Designing a minibinder against an Anaeromyxobacter response regulator

An arginine on one of the target's helices stood out at this binding site, with glutamate, aspartate and tyrosine side chains of the starting binder gathered around it. The target was a response regulator transcription factor from an unclassified Anaeromyxobacter, possibly just one domain of it, and the binder was a helical protein of 92 residues.

Target sequence: MSLNVLLVEPDTALADEIRRAFGPAGLEVTSLPAGEQAVERCRQAQPDLILLAAELPDMSGFSVCNRLKRASQAVPLLLYTADATDAAIEAHRATRTRADDYLRKPFEMAELLGRAAALLHG

Starting binder: MFAKRIFKEIKEFIKLLKKSGSKEALETLIIAVLEYIGIRKFYEKQIKKTKGKDPKLYKKYKDALEAVDVRYQAAFEDIVYDNLGDEFDKEN

All structures and binding effects here were computed by a prediction model, and none was measured. At each step a script made replacements in the best design so far, the template, and the variant was compared with it.

That arginine was the target's R70. The binder's third helix supplied most of the starting interface, running from the target's T85 and A87, past F62, H92 and T95, to R70 and R96. The binder's first helix reached the target's P57 and R67, and its fourth reached R43.

In the first step, making F2->Q/R71->F in the binder raised predicted binding. Position 2 had no steady target contact before or after. R71, on the third helix, had none either, but the new phenylalanine packed against the target's T95, whose methyl group can suit a nonpolar neighbor. Elsewhere, the binder's R5 lost its hydrogen bond to the backbone of target P57, and its E9 lost a salt bridge to target R67. The new packing may have helped, though the replacements were not separated. Both entered the template.

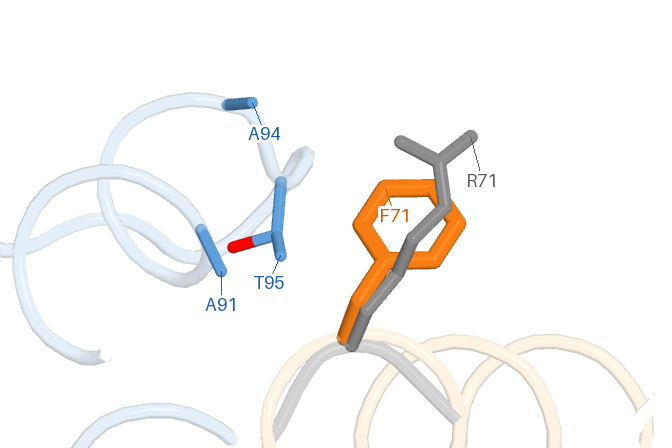
R71->F beside the target's A91, A94 and T95, with the old side chain in gray, the new one in orange and target residues in blue. The close-ups each come from a single predicted structure, whose polar contacts are dashed; a bond that most other predictions lack is treated as absent in the text.

Variant A67->L/V70->E showed a large loss in predicted affinity. On the binder's third helix, A67 had rested against the target's A87, and V70 against F62 and H92. The model could not place the variant confidently, so its contacts were unknown. Leucine may have crowded a close fit, or glutamate may have brought a charge into a largely nonpolar patch. Neither was kept.

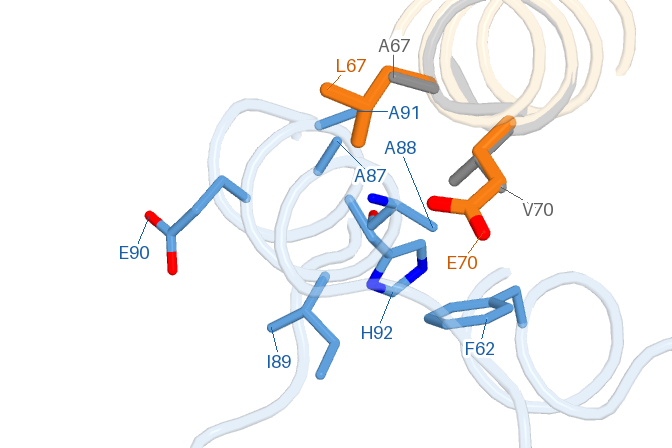
A67->L/V70->E laid onto the earlier pose, near the target's F62, A87, A88, A91 and H92.

L34->K made predicted binding stronger. This position on the binder's second helix had no steady target contact as either leucine or lysine, so the contacts did not explain the gain. K34 joined the template.

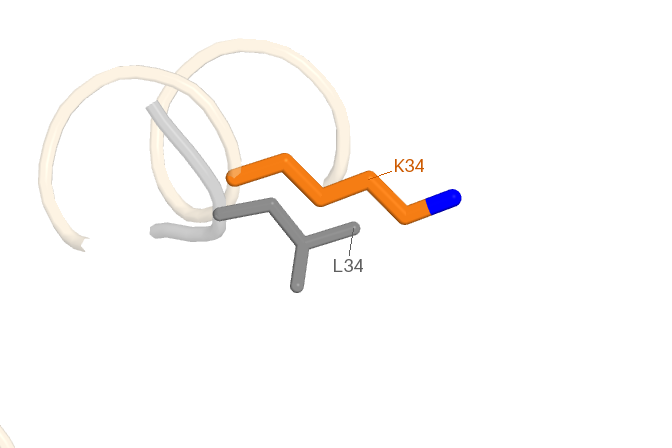
L34->K, with no target residue close enough to be drawn.

For E77->Q, the binding outlook was likely neutral. The glutamate, on the binder's third helix, had hydrogen-bonded to the target's S63 and N66 and formed a salt bridge with R70. Glutamine hydrogen-bonded to the same residues, which suggested that polar contacts served here without a negative charge. The template stayed as it was.

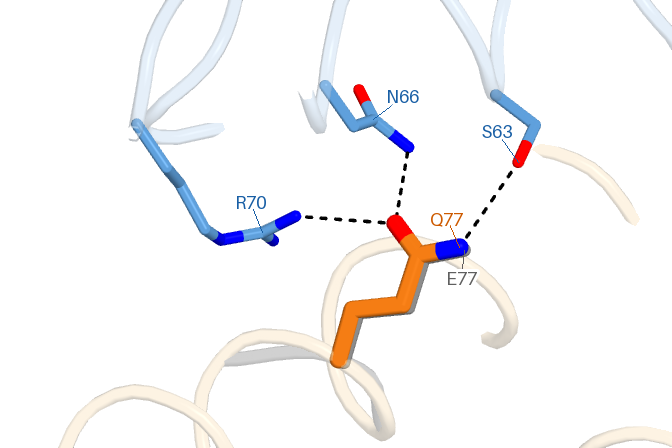
E77->Q with the target's S63, N66 and R70.

With E77->Q/D89->F, predicted binding stayed put. The binder's Q77 again hydrogen-bonded to the target's S63, N66 and R70. On the binder's fourth helix, D89 had packed against target R43 and formed a salt bridge with it, whereas phenylalanine only grazed target R67. That bridge seemed dispensable, and the pair was set aside.

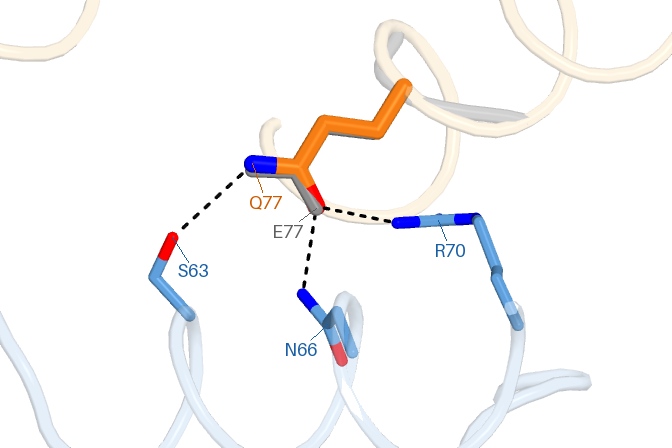
E77->Q, one of this variant's replacements, with the target's S63, N66 and R70.

Variant D89->F, on its own, gave essentially no change in computed affinity. In place of the salt bridge to R43, the ring packed against the target's V39, R43, R67, R70 and A71. An aromatic ring can lie along arginine side chains, but the wider contact brought no evident benefit, and the binder kept D89.

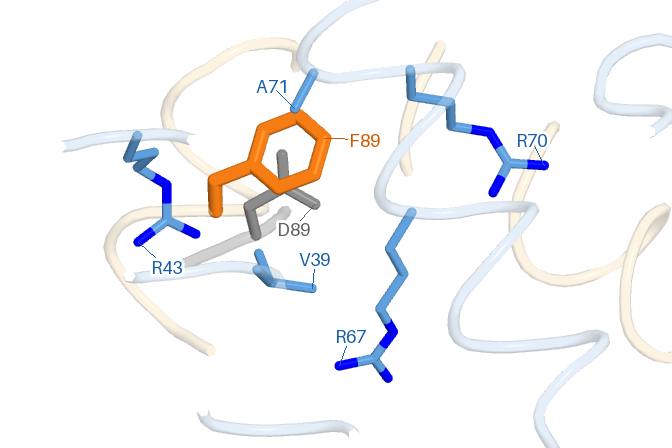
D89->F among the target's V39, R43, R67, R70 and A71.

F71->D made predicted binding much weaker. In this template the binder's phenylalanine only lightly touched the target's A91, A94 and T95, and aspartate made no steady contact at all. The binder's R5 regained its hydrogen bond to the backbone of target P57, but that did not rescue the variant. Even light nonpolar cover seemed to suit this patch better than a short, charged group. F71 stayed.

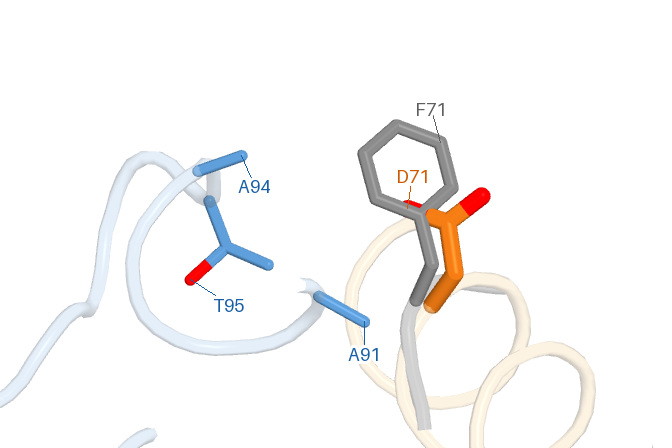
F71->D beside the target's A91, A94 and T95.

The binding outlook for D86->E was likely neutral. The aspartate, on the binder's fourth helix, had just brushed the target's R43, and the longer glutamate had no steady contact. There was apparently little to lose, and the template was unchanged.

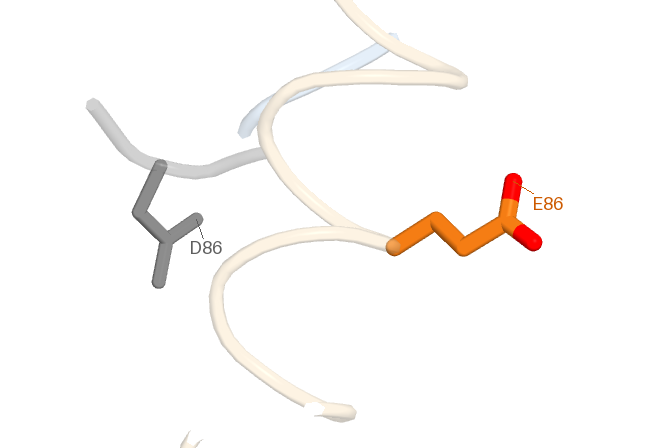
D86->E, with the old binder laid onto the new pose and no target residue close enough to be drawn.

When R5->I/Y81->D was made, predicted binding went down. The binder's R5, on the first helix, had skimmed the target's P57 through S60, while isoleucine made no steady contact. Its Y81, on the third helix, had packed against target R70 and hydrogen-bonded to that residue's backbone. Aspartate kept some packing but lost the bond, and formed no salt bridge despite its charge. Either replacement could have caused the decline, and both were dropped.

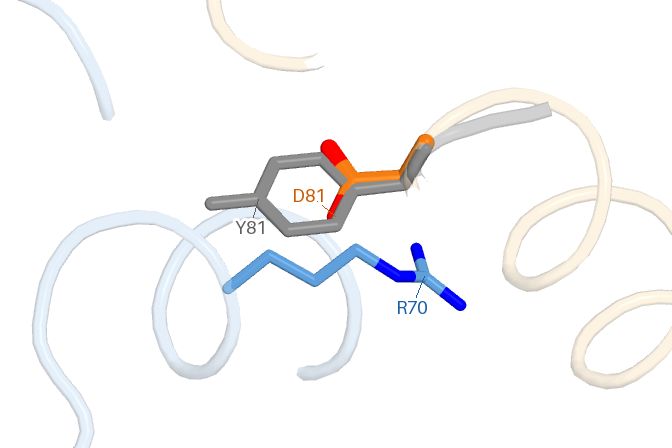
Y81->D next to the target's R70.

Variant A67->L/Y81->F came out with a large loss in computed affinity and no reliable bound position. Phenylalanine lacks the hydroxyl that presumably linked the binder's Y81 to the backbone of target R70. Leucine again put bulk where the binder's alanine had met target A87. Its presence in both this variant and A67->L/V70->E made crowding plausible, without isolating it. The template was retained.

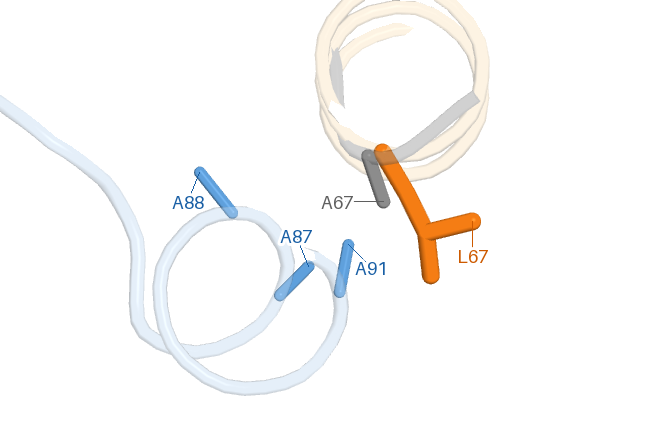
A67->L near the target's A87, A88 and A91.

Q73->E left predicted binding about the same. Both side chains, on the binder's third helix, made only glancing contact with the target's S63, so the added charge apparently had little to act on. Q73 remained.

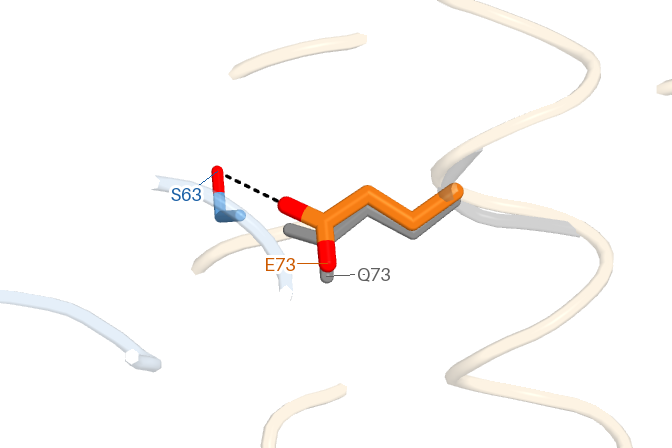
Q73->E beside the target's S63.

For R5->E/E77->Q, the binding outlook was likely positive. Where the binder's R5 had only skimmed a target loop, E5 packed against that loop's M59 and hydrogen-bonded to the backbone of S60. A carboxylate is a good acceptor for a backbone NH. The binder's Q77 hydrogen-bonded to the target's S63, N66 and R70, giving up the salt bridge and adding packing on N66. Since E77->Q alone had been neutral on this template, the gain probably came from E5, by itself or together with Q77. Both were carried forward.

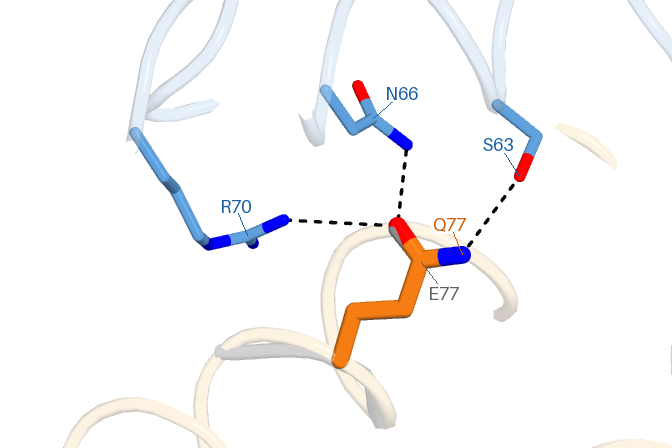
E77->Q, one of this variant's replacements, with the target's S63, N66 and R70.

Making A74->W sent predicted binding sharply down. The alanine, in the middle of the binder's third helix, had packed against the target's T95 and hydrogen-bonded to target R70 through its own backbone. Tryptophan packed against the target's N66, T95, R96 and T97 and hydrogen-bonded to T97. However, the backbone bond disappeared, the binder's Q77 lost its bond to target R70, and its D78 stopped packing on target R96. The large ring seemed to win contacts at its neighbors' expense, and A74 stayed.

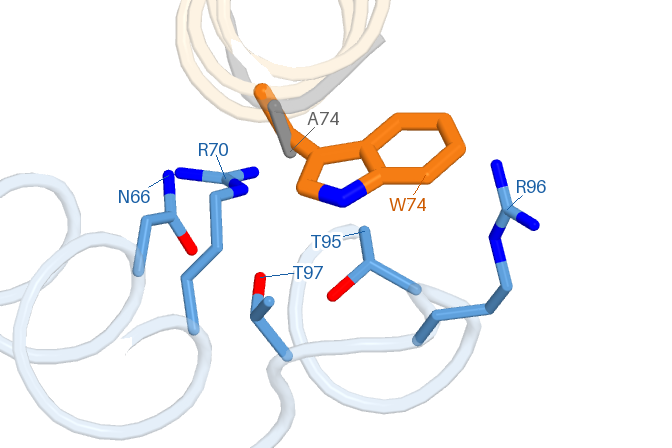
A74->W among the target's N66, R70, T95, R96 and T97.

Variant E24->K/D89->F showed no real change in predicted affinity. Position 24, on the binder's second helix, had no steady target contact with either charge. The binder's F89 traded the salt bridge to target R43 for packing on target R67, apparently an even exchange. Neither replacement was adopted.

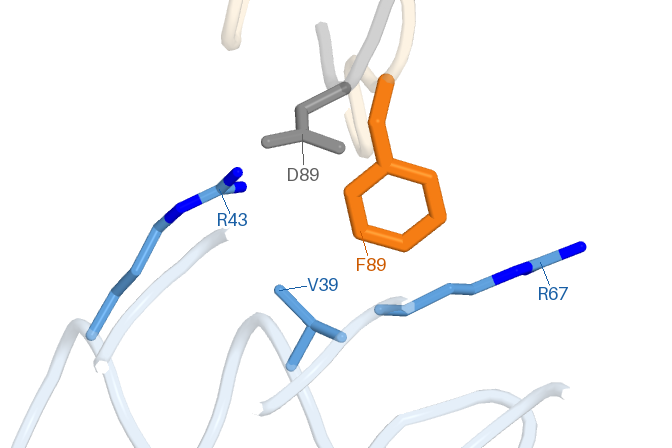
D89->F with the target's V39, R43 and R67.

D86->E/D89->F made little difference to modelled binding. The binder's D86 had no steady contact in this template, and glutamate reached the target's A71. The binder's F89 gave up target R43 and only brushed target R67. The fourth helix again seemed tolerant of change, and the template stood.

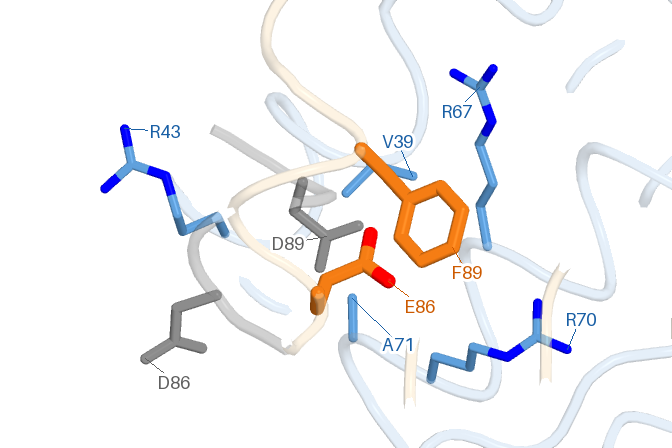
D86->E/D89->F near the target's V39, R43, R67, R70 and A71.

The binding outlook for D89->F alone, now on the template carrying E5 and Q77, was likely neutral. This time the ring packed against the target's R67 and R70 in place of the aspartate's bridge to R43. Its partners had shifted from one variant to the next, suggesting that it had no well-defined pocket. The binder kept D89.

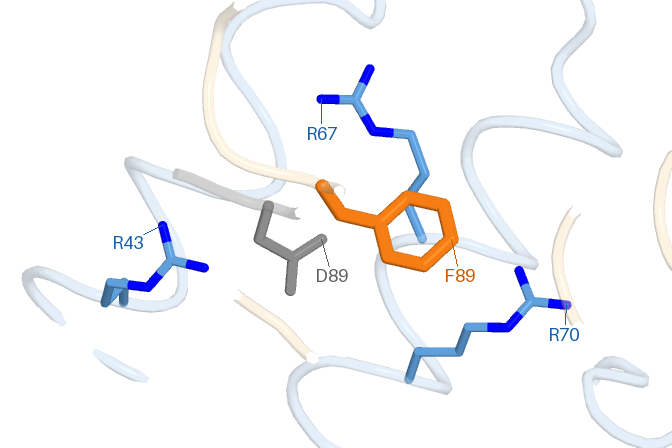
D89->F with the target's R43, R67 and R70.

With E5->Q/A74->Q, predicted binding fell steeply, and the model found no dependable way to dock the binder. The variant removed the charge from the binder residue that had met the target's M59 and S60, and lengthened the one that had fitted against T95 and R70. Crowding at binder position 74 would agree with the tryptophan result, but a cost from E5->Q could not be excluded. Both were discarded.

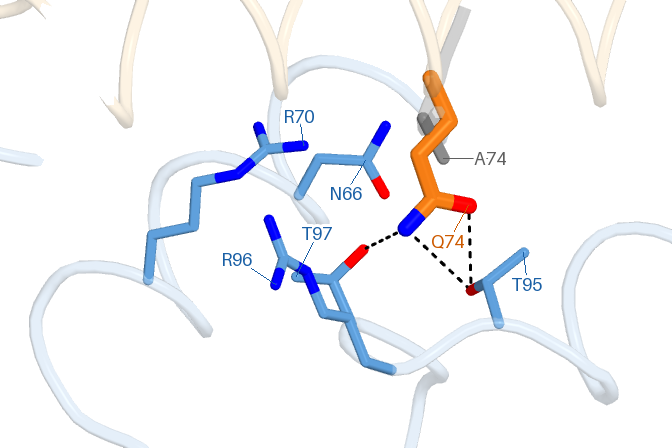
A74->Q near the target's N66, R70, T95, R96 and T97.

Variant E66->Y/A74->Q had a large loss in predicted affinity, again with no trustworthy placement. The binder's E66, on the third helix, had hydrogen-bonded to the target's T85 and packed against T85 and A88, a fit that a bulky ring might not reproduce. A74->Q was shared with the previous variant and was a natural suspect, though it was never tested alone. The template did not change.

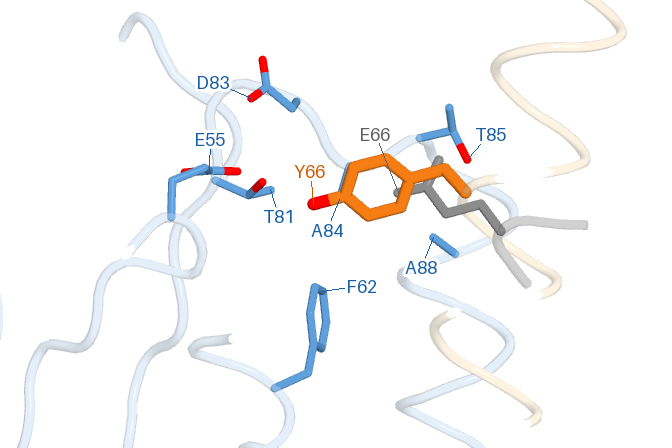
E66->Y near the target's F62, D83, A84, T85 and A88.

A67->V/D82->E made predicted binding much weaker and left the bound arrangement uncertain. Valine added a branched side chain where the binder's alanine had met target A87, and it is also less favorable in a helix. Glutamate kept the charge of the binder's D82, on the third helix, but lengthened the side chain that had formed a salt bridge with target R96. Their effects could not be separated, and neither was kept.

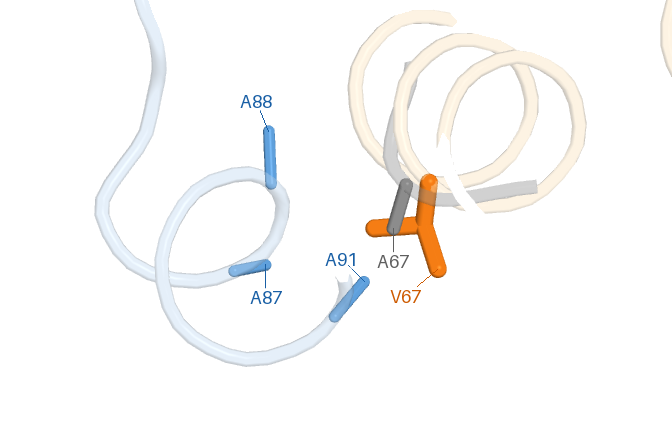
A67->V near the target's A87, A88 and A91.

The best design overall was the template carrying F2->Q/R5->E/L34->K/R71->F/E77->Q. It had a confidently modelled interface and far better predicted binding than the starting binder.

Final binder: MQAKEIFKEIKEFIKLLKKSGSKEALETLIIAVKEYIGIRKFYEKQIKKTKGKDPKLYKKYKDALEAVDVFYQAAFQDIVYDNLGDEFDKEN

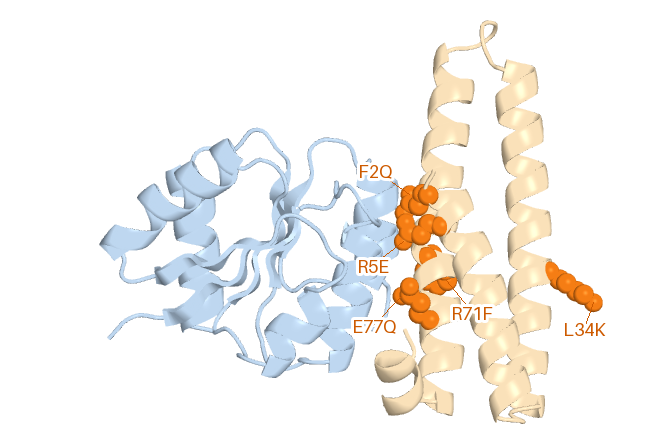
The whole final complex, with the target in pale blue, the binder in pale orange and the side chains that differ from the start as orange spheres.

For this target, the predictions favored a closely fitting third helix with a nonpolar middle. That meant alanine at binder position 67 against target A87, valine at 70 against target F62, A91 and H92, phenylalanine at 71 against target T95, and alanine at 74 beside target T95 and R70.

Polar side chains flanked that middle. At one end, the binder's D63 and E66 met target T85. At the other, binder position 77 accepted glutamine or glutamate against the target's S63, N66 and R70, while the binder's Y81 reached the backbone of target R70. The binder's D78 paired with target R70 and R96, and its D82 with R96. Several of these were retained throughout without being tested individually. Away from that helix, the predictions favored glutamate at binder position 5, alongside Q77, and lysine at 34, for no reason visible in the contacts. Binder positions 24, 73, 86 and 89 tolerated what was tried.

The clearest things to avoid were aspartate at binder position 71 and tryptophan at 74. Every variant that enlarged the binder's A67 or A74, put a charge at its position 70 or replaced its Y81 also had weaker predicted binding, although most carried a second replacement that may have shared the blame.